User: The target is the UPF0145 protein DRN74_01745, from the DPANN group.

Target sequence: MSAMKEYIHVVSTAEVPGYEIIDIKGLVWGTTVRAKFLGKDLLAIFRSLVGGEIKEYTDMVNIARRQAIERMVANAKALGANAVVNVHIGSTSQVLPGTVELFAYGTAVVIRPKKKKRK

Starting minibinder: DNNIMTKEEERVVKKIVRKMKKELKKYDGFDDAIFFGFKAGDKVEVFISIKLPDEEDAEEAADFAFDVADENGYIFFDEYDEDGNLLLTLEQ

Advisor: Every structure and outcome discussed here is predicted, with no binding measurements involved.

User: The binder's Lys14, in its first helix, rests against target Met4. Does Lys14→Arg make a better or a worse binder?

Advisor: A far better one, as predicted, and it becomes the template for further changes. Arg14 forms a salt bridge with target Glu6, contacts Lys5 and Tyr7, and hydrogen-bonds to Tyr19 and the Lys5 backbone. Its broad guanidinium group may help settle the target's N-terminal segment in this particular design.

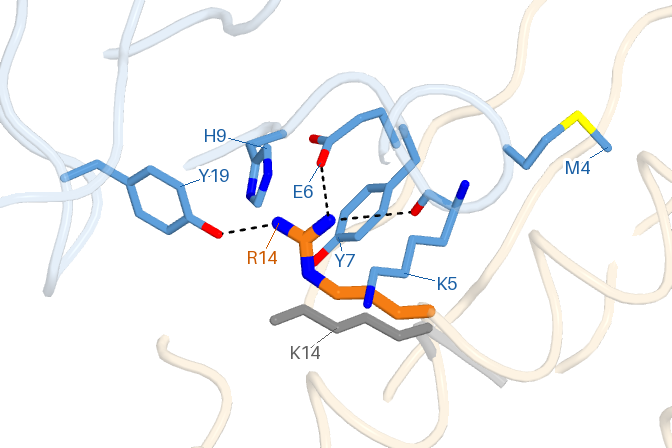
Lys14→Arg near target Met4, Lys5, Glu6 and Tyr19, with the old side chain gray, the new one orange and target residues blue. In every panel, a dashed line is a polar contact in that particular model; the text follows the consensus of the predictions, so the two can differ.

User: Arg14 makes those contacts, Ala33's backbone bonds to target Lys77, and Phe35 touches target Tyr7 while pairing backbones with Ile8. Do Arg14→Asp, Ala33→Tyr and Phe35→Met together lose or gain affinity?

Advisor: They lose a great deal of predicted affinity, and no reliable complex emerges. Aspartate might be repelled by target Glu6, but any of the three could be responsible.

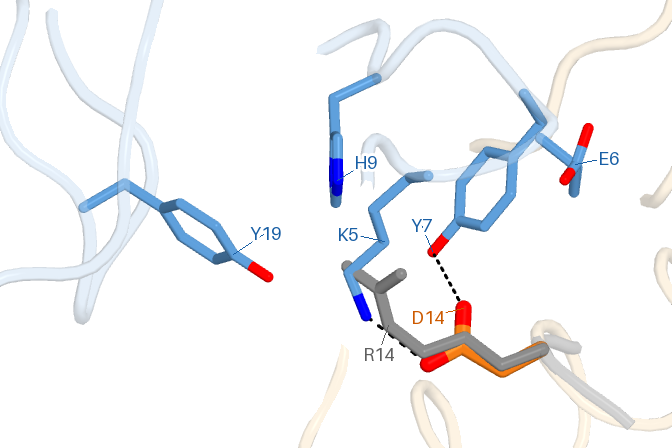
Arg14→Asp near target Lys5, Glu6, Tyr7 and Tyr19.

User: Asn3 grazes target Ser12, Glu45 pairs with target Arg65, and Leu87 meets target Glu70. Will the target be bound less tightly after Asn3→Gly, Glu45→His and Leu87→Phe?

Advisor: Yes, far less tightly by prediction, with no trustworthy placement of the binder. Removing the charge opposite target Arg65 is one plausible cause.

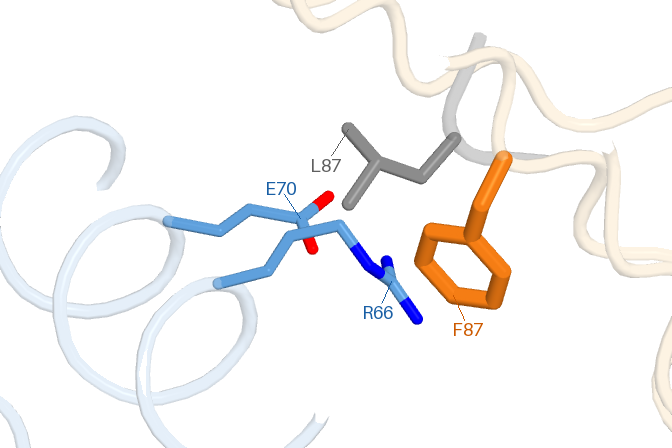
Leu87→Phe beside target Arg66 and Glu70.

User: Ile4, in a loop, touches target Pro17, and Gly37, in the first strand, pairs backbones with target Ile8 and Val10. Is the binder better or worse with Ile4→Val and Gly37→Ala?

Advisor: It is predicted to be better, and both join the template. Those contacts persist and Ala37 reaches target Tyr7, although the binder's Arg14 loses its salt bridge. The added methyl may fill a gap and steady the strand, but its effect cannot be separated from the valine's.

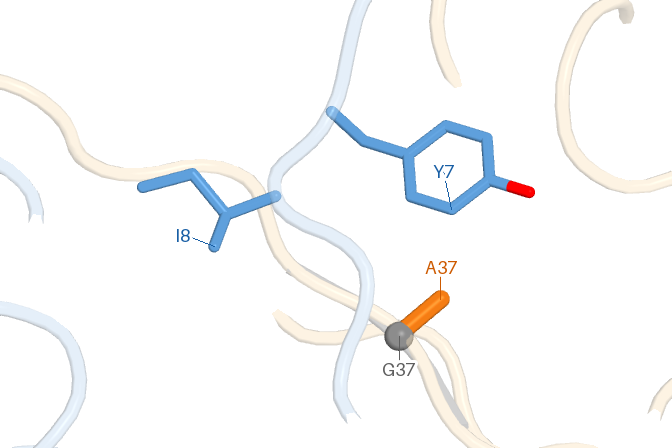
Gly37→Ala beside target Tyr7 and Ile8.

User: Phe36 nestles among target Ile8, Val10, Ile69, Glu70 and Val73. Asp81, in the third strand, touches target Gln67 and the like-charged Glu70. Do Phe36→Tyr and Asp81→Gln lose or gain affinity?

Advisor: Neither gain nor loss is predicted, so the template stays. Tyr36 keeps those neighbors except Ile69, Gln81 finds no stable partner, and the binder's Glu45 loses its salt bridge. The patch seems to tolerate another aromatic ring, though opposing effects could be cancelling.

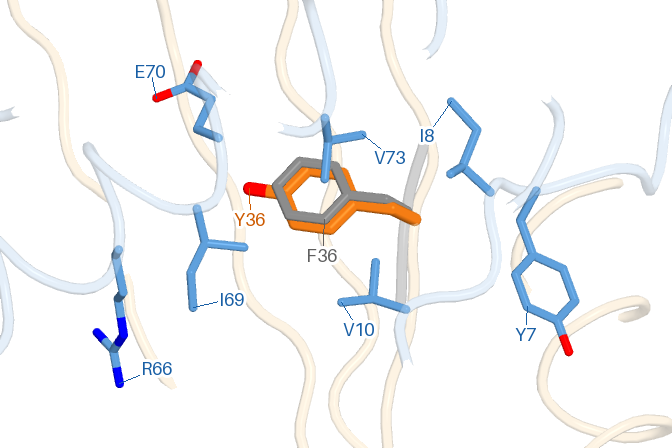
Phe36→Tyr among target Ile8, Val10, Ile69, Glu70 and Val73.

User: Glu79, also in the third strand, lies against target Ile63 and forms a salt bridge with Arg66. Will binding be less tight after Glu79→Gly?

Advisor: Yes, modelled binding is far weaker. Gly79 holds neither partner, and although the binder's Glu45 and Glu91 now pair with target Arg66, they apparently cannot compensate. Glycine may also loosen the strand.

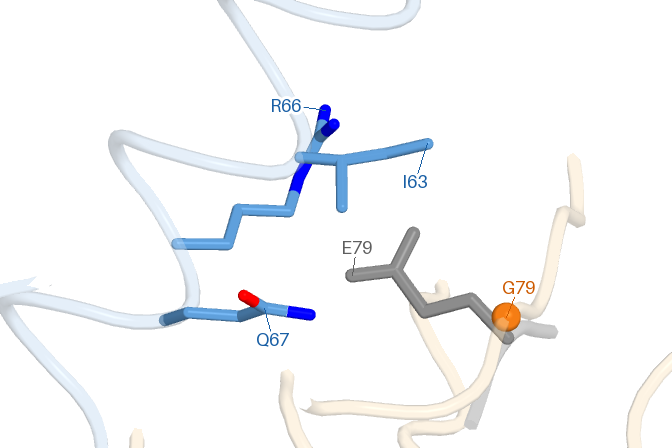
Glu79→Gly near target Ile63, Arg66 and Gln67.

User: Asp1, at the binder's tip, has no lasting target contact. Does Asp1→Asn make a better or a worse binder?

Advisor: Neither; it is predicted to stay comparable and is not kept. Asn1 is equally unengaged, so this charge probably matters little.

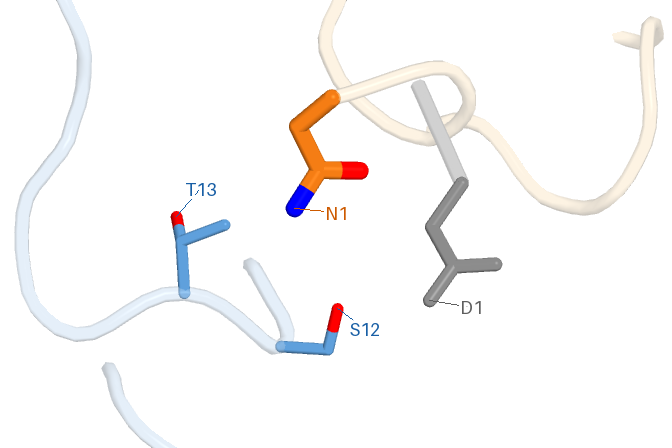
Asp1→Asn near target Ser12 and Thr13, with the old binder overlaid on the new pose.

User: Phe36 covers the hydrophobic patch around target Ile8, and Glu79 pairs with target Arg66. Does affinity rise or fall with Phe36→Gln and Glu79→Gln?

Advisor: Computed affinity falls sharply, leaving no dependable structure. Glutamine offers neither a nonpolar ring nor a negative charge, so two anchors are probably weakened at once.

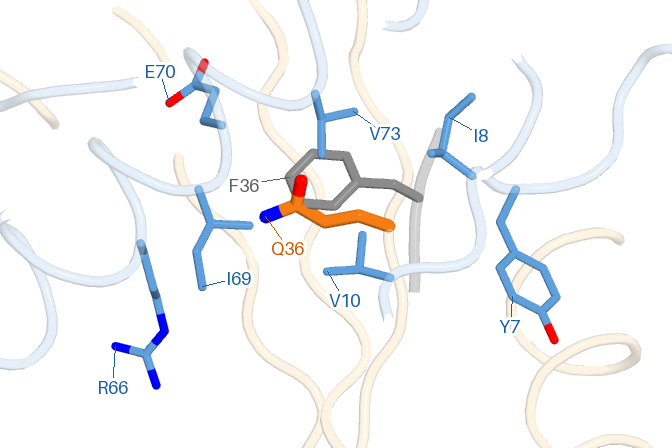
Phe36→Gln among target Ile8, Val10, Ile69 and Val73.

User: Asp81 sits against target Gln67 and Glu70. Will the target be held less tightly after Asp81→Ser?

Advisor: No, about equally tightly in the prediction, and the template is unchanged. Ser81 touches only Gln67, and the binder's Leu87 also leaves target Glu70. Any relief from charge repulsion may be offset by lost packing.

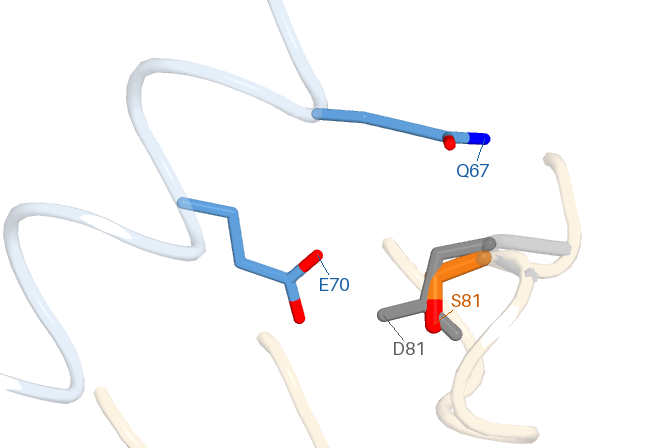
Asp81→Ser beside target Gln67 and Glu70.

User: Glu79 engages target Ile63 and Arg66, while Leu87 touches target Glu70. Do Glu79→Lys and Leu87→Phe improve or worsen the binder?

Advisor: They are predicted to worsen it greatly. Phe87 still meets Glu70, but Lys79 has no steady partner and the binder's Asp81 loses its packing. A positive charge facing target Arg66 is the likelier problem, though it is not isolated here.

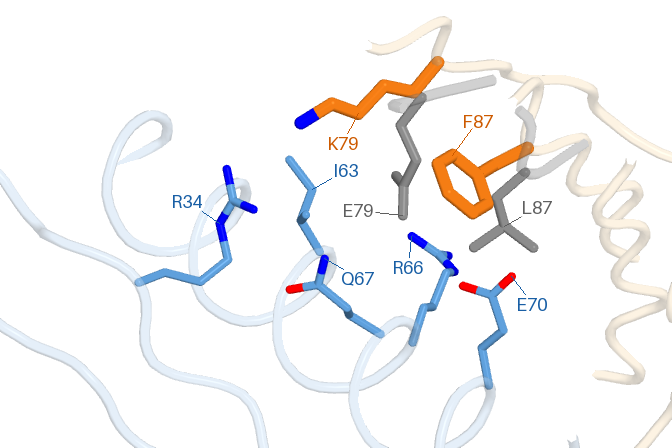
Glu79→Lys and Leu87→Phe near target Ile63, Arg66 and Glu70.

User: In the first strand, Phe38 contacts target Val10 and Ile69, while Ala40 has no regular partner. Asp81 adjoins target Gln67 and Glu70. Do Phe38→Met, Ala40→Gln and Asp81→Ser lose or gain affinity?

Advisor: They gain predicted affinity, and all three enter the template. Met38 keeps both hydrophobic contacts, Gln40 hydrogen-bonds to target Arg65, and Ser81 retains Gln67. Since serine alone is neutral, the gain plausibly involves the new hydrogen bond or methionine's flexible fit.

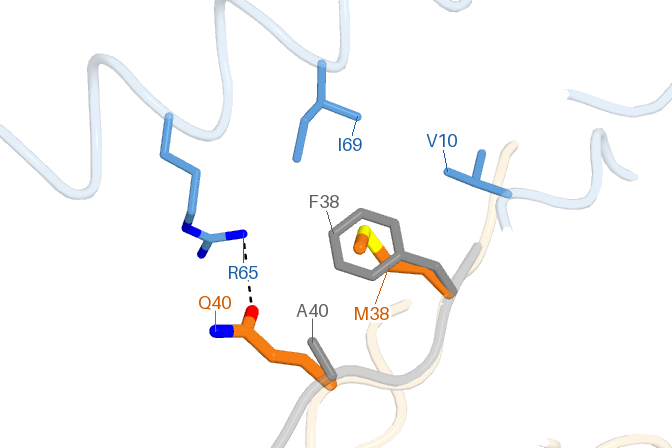
Phe38→Met and Ala40→Gln near target Val10, Arg65 and Ile69.

User: Lys25 leans on target Met4, Phe36 fills the hydrophobic patch, and Ser81 meets target Gln67. Will binding be less tight after Lys25→Thr, Phe36→Ala and Ser81→Pro?

Advisor: Yes, it is expected to be less tight. Ala36 reaches only target Ile8 and Val73, while Thr25 and Pro81 scarcely brush their partners. Both the missing ring and a proline within a strand could contribute.

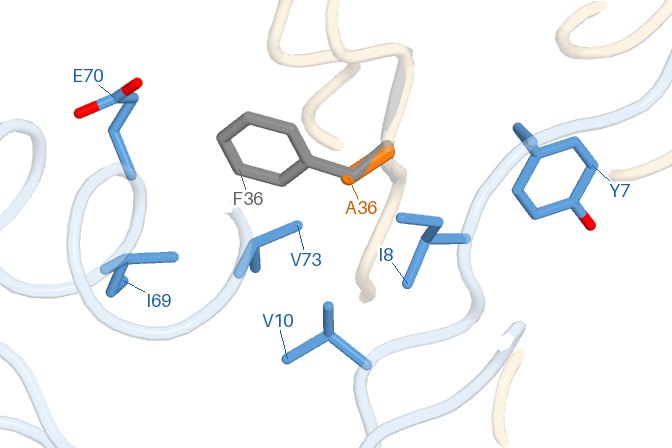
Phe36→Ala among target Ile8, Val10, Ile69 and Val73.

User: Val17, in the first helix, rests on target Lys5 and Tyr7. Does Val17→Ser give a better or a worse binder?

Advisor: A worse one, by prediction. Ser17 only skims target Glu6 and Tyr7, and the binder's Arg14 and Arg18 let go of target Lys5. A small polar side chain probably cannot replace valine's nonpolar support.

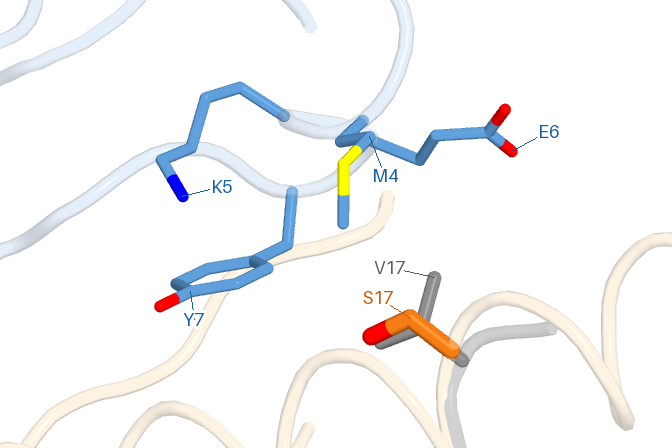
Val17→Ser beside target Lys5, Glu6 and Tyr7.

User: Tyr80, in the third strand, makes no consistent target contact. Does Tyr80→Leu lose or gain affinity?

Advisor: Neither, as computed, so it is set aside. Leu80 just grazes target Gln67, suggesting a position peripheral to the interface.

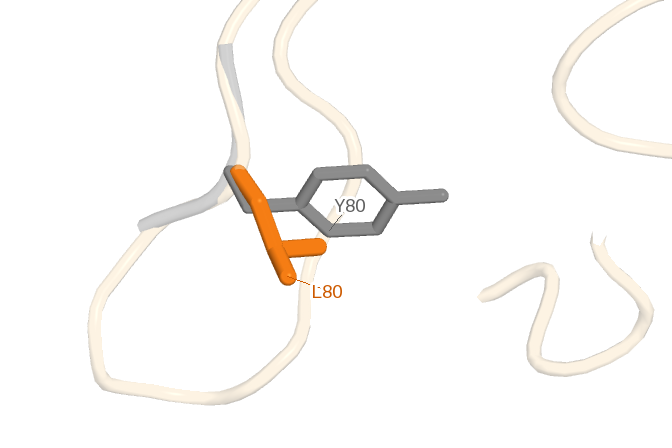
Tyr80→Leu, with no target residue close enough to be drawn.

User: Asn3 lightly brushes target Ser12. Will the target be bound less tightly after Asn3→Lys?

Advisor: No, predicted binding is about equally tight, and the template stands. Lys3 has no stable contact, so that light touch appears dispensable.

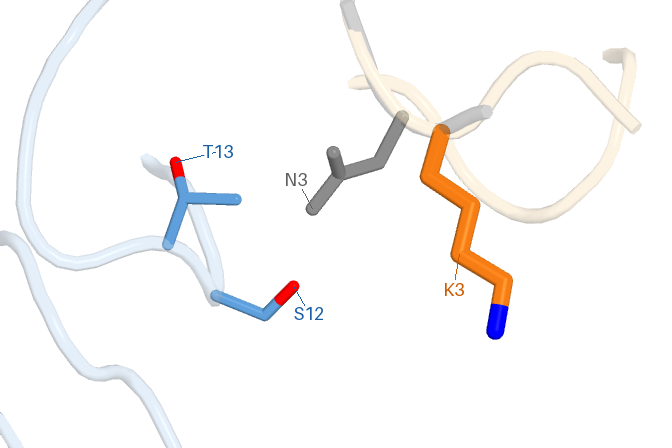
Asn3→Lys near target Ser12 and Thr13.

User: Arg14 now contacts target Met1 and Lys5 and hydrogen-bonds to Tyr19. Is the binder better or worse with the reversal Arg14→Lys?

Advisor: Neither; the prediction is comparable, and arginine stays. Lys14 keeps only Lys5, while the binder's Glu10 settles against target Tyr19. Arginine's large advantage in the first round seems to depend on the surrounding design, and the contacts do not fully explain why.

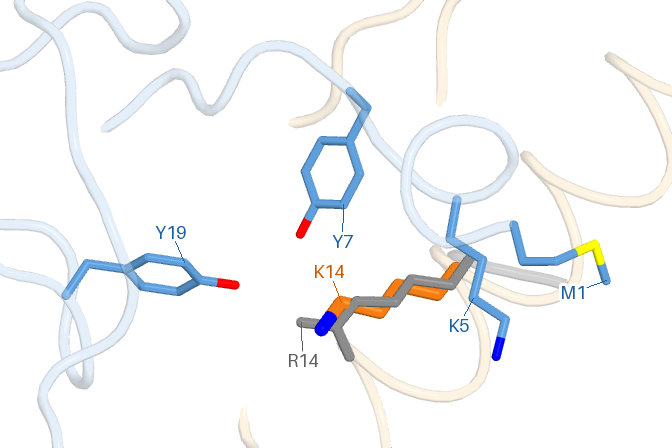
Arg14→Lys near target Met1, Lys5, Tyr7 and Tyr19.

User: Along the same helix, Glu10 hardly reaches target Tyr7 and Tyr19, and Lys25 lies on target Met4. Does affinity rise or fall with Glu10→Trp and Lys25→Trp?

Advisor: Modelled affinity falls steeply. Trp10 lies against target Tyr19, but Trp25 holds nothing steadily, and Arg14 loses target Lys5 and Tyr19. The bulky rings may disturb how the helix sits.

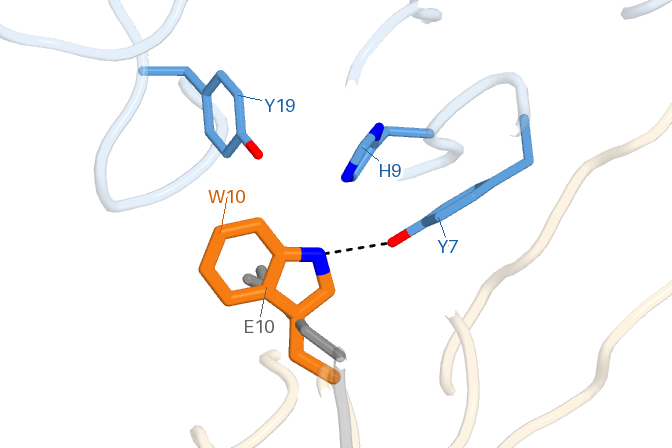
Glu10→Trp near target Tyr7, His9 and Tyr19.

User: Glu45, in the second strand, forms a salt bridge with target Arg65. Will binding be less tight after Glu45→Asp?

Advisor: Yes, weaker binding is predicted. Asp45 loses the bridge, and the binder's helix contacts slide from target Lys5 to Glu6. The charge is unchanged, so the side chain is probably just too short.

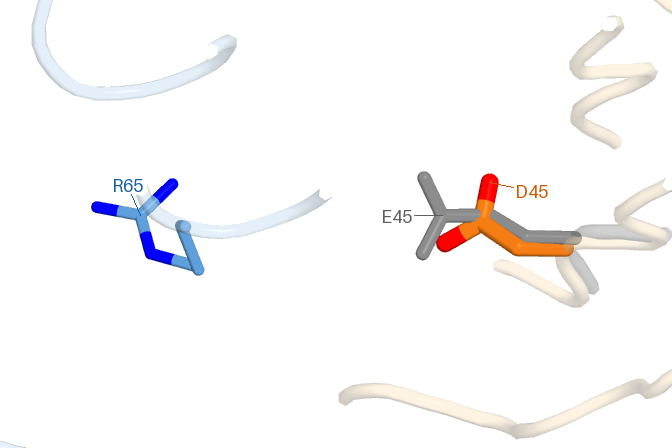
Glu45→Asp beside target Arg65.

User: Arg14 engages target Met1, Lys5 and Tyr19, and Glu45 pairs with target Arg65. Do Arg14→Met and Glu45→Trp make a better or a worse binder?

Advisor: A far worse one in the prediction. The binder shifts, Met14 lands on target Ala3, Glu6 and Tyr7, and Trp45 finds no lasting partner. Losing polar links at two separate sites may account for it.

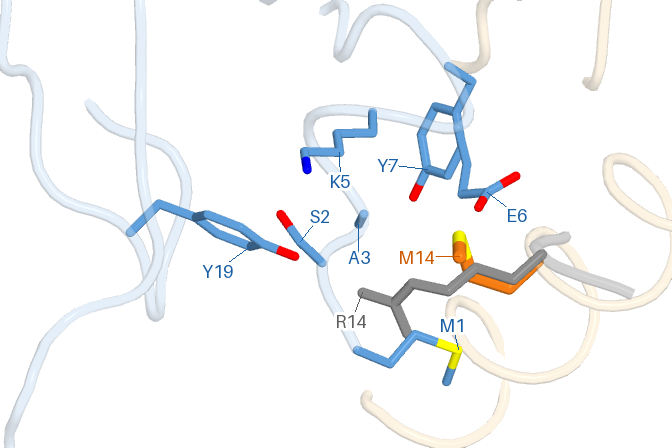
Arg14→Met near target Met1, Ala3, Lys5, Glu6, Tyr7 and Tyr19.

User: Which design is best overall?

Advisor: The template carrying Ile4→Val, Lys14→Arg, Gly37→Ala, Phe38→Met, Ala40→Gln and Asp81→Ser. It is predicted to bind far better than the start, with a confidently modelled interface.

Its sequence: DNNVMTKEEERVVRKIVRKMKKELKKYDGFDDAIFFAMKQGDKVEVFISIKLPDEEDAEEAADFAFDVADENGYIFFDEYSEDGNLLLTLEQ

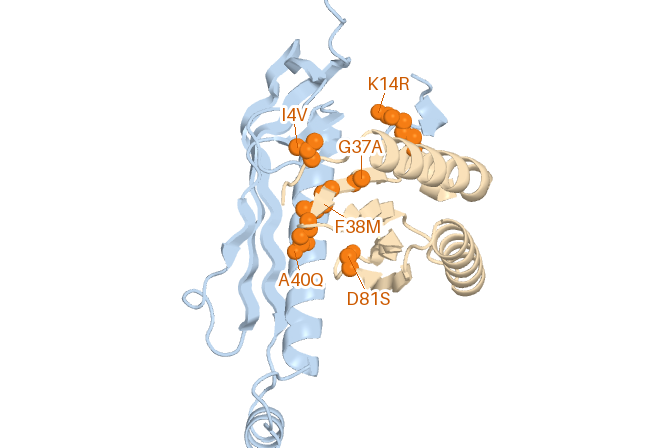
The whole final complex, with the target pale blue, the binder pale orange and side chains that differ from the start as orange spheres.

User: What does this target want from a binder?

Advisor: The predictions favor a strand whose residues 35 and 37 pair backbones with target Ile8 and Val10. An aromatic ring at binder position 36 and a nonpolar side chain at 38 cover the adjacent hydrophobic patch. Ala37 and Gln40 fit well, though each improves the design only as part of a group of changes.

They also favor glutamates at binder positions 45 and 79, long enough to reach target Arg65 and Arg66. Against the target's N-terminal segment, the helix does best with nonpolar Val17 and a long, positive residue at 14. Binder positions 1, 3 and 80 tolerate the single changes tried, and 81 accepts serine.

The predictions argue against shortening Glu45, stripping away Glu79's side chain or putting serine at 17. Less certainly, because the evidence comes from combined changes, they disfavor losing the ring at 36 or the positive charge at 14, lysine at 79, proline at 81, and tryptophans at 10 and 25.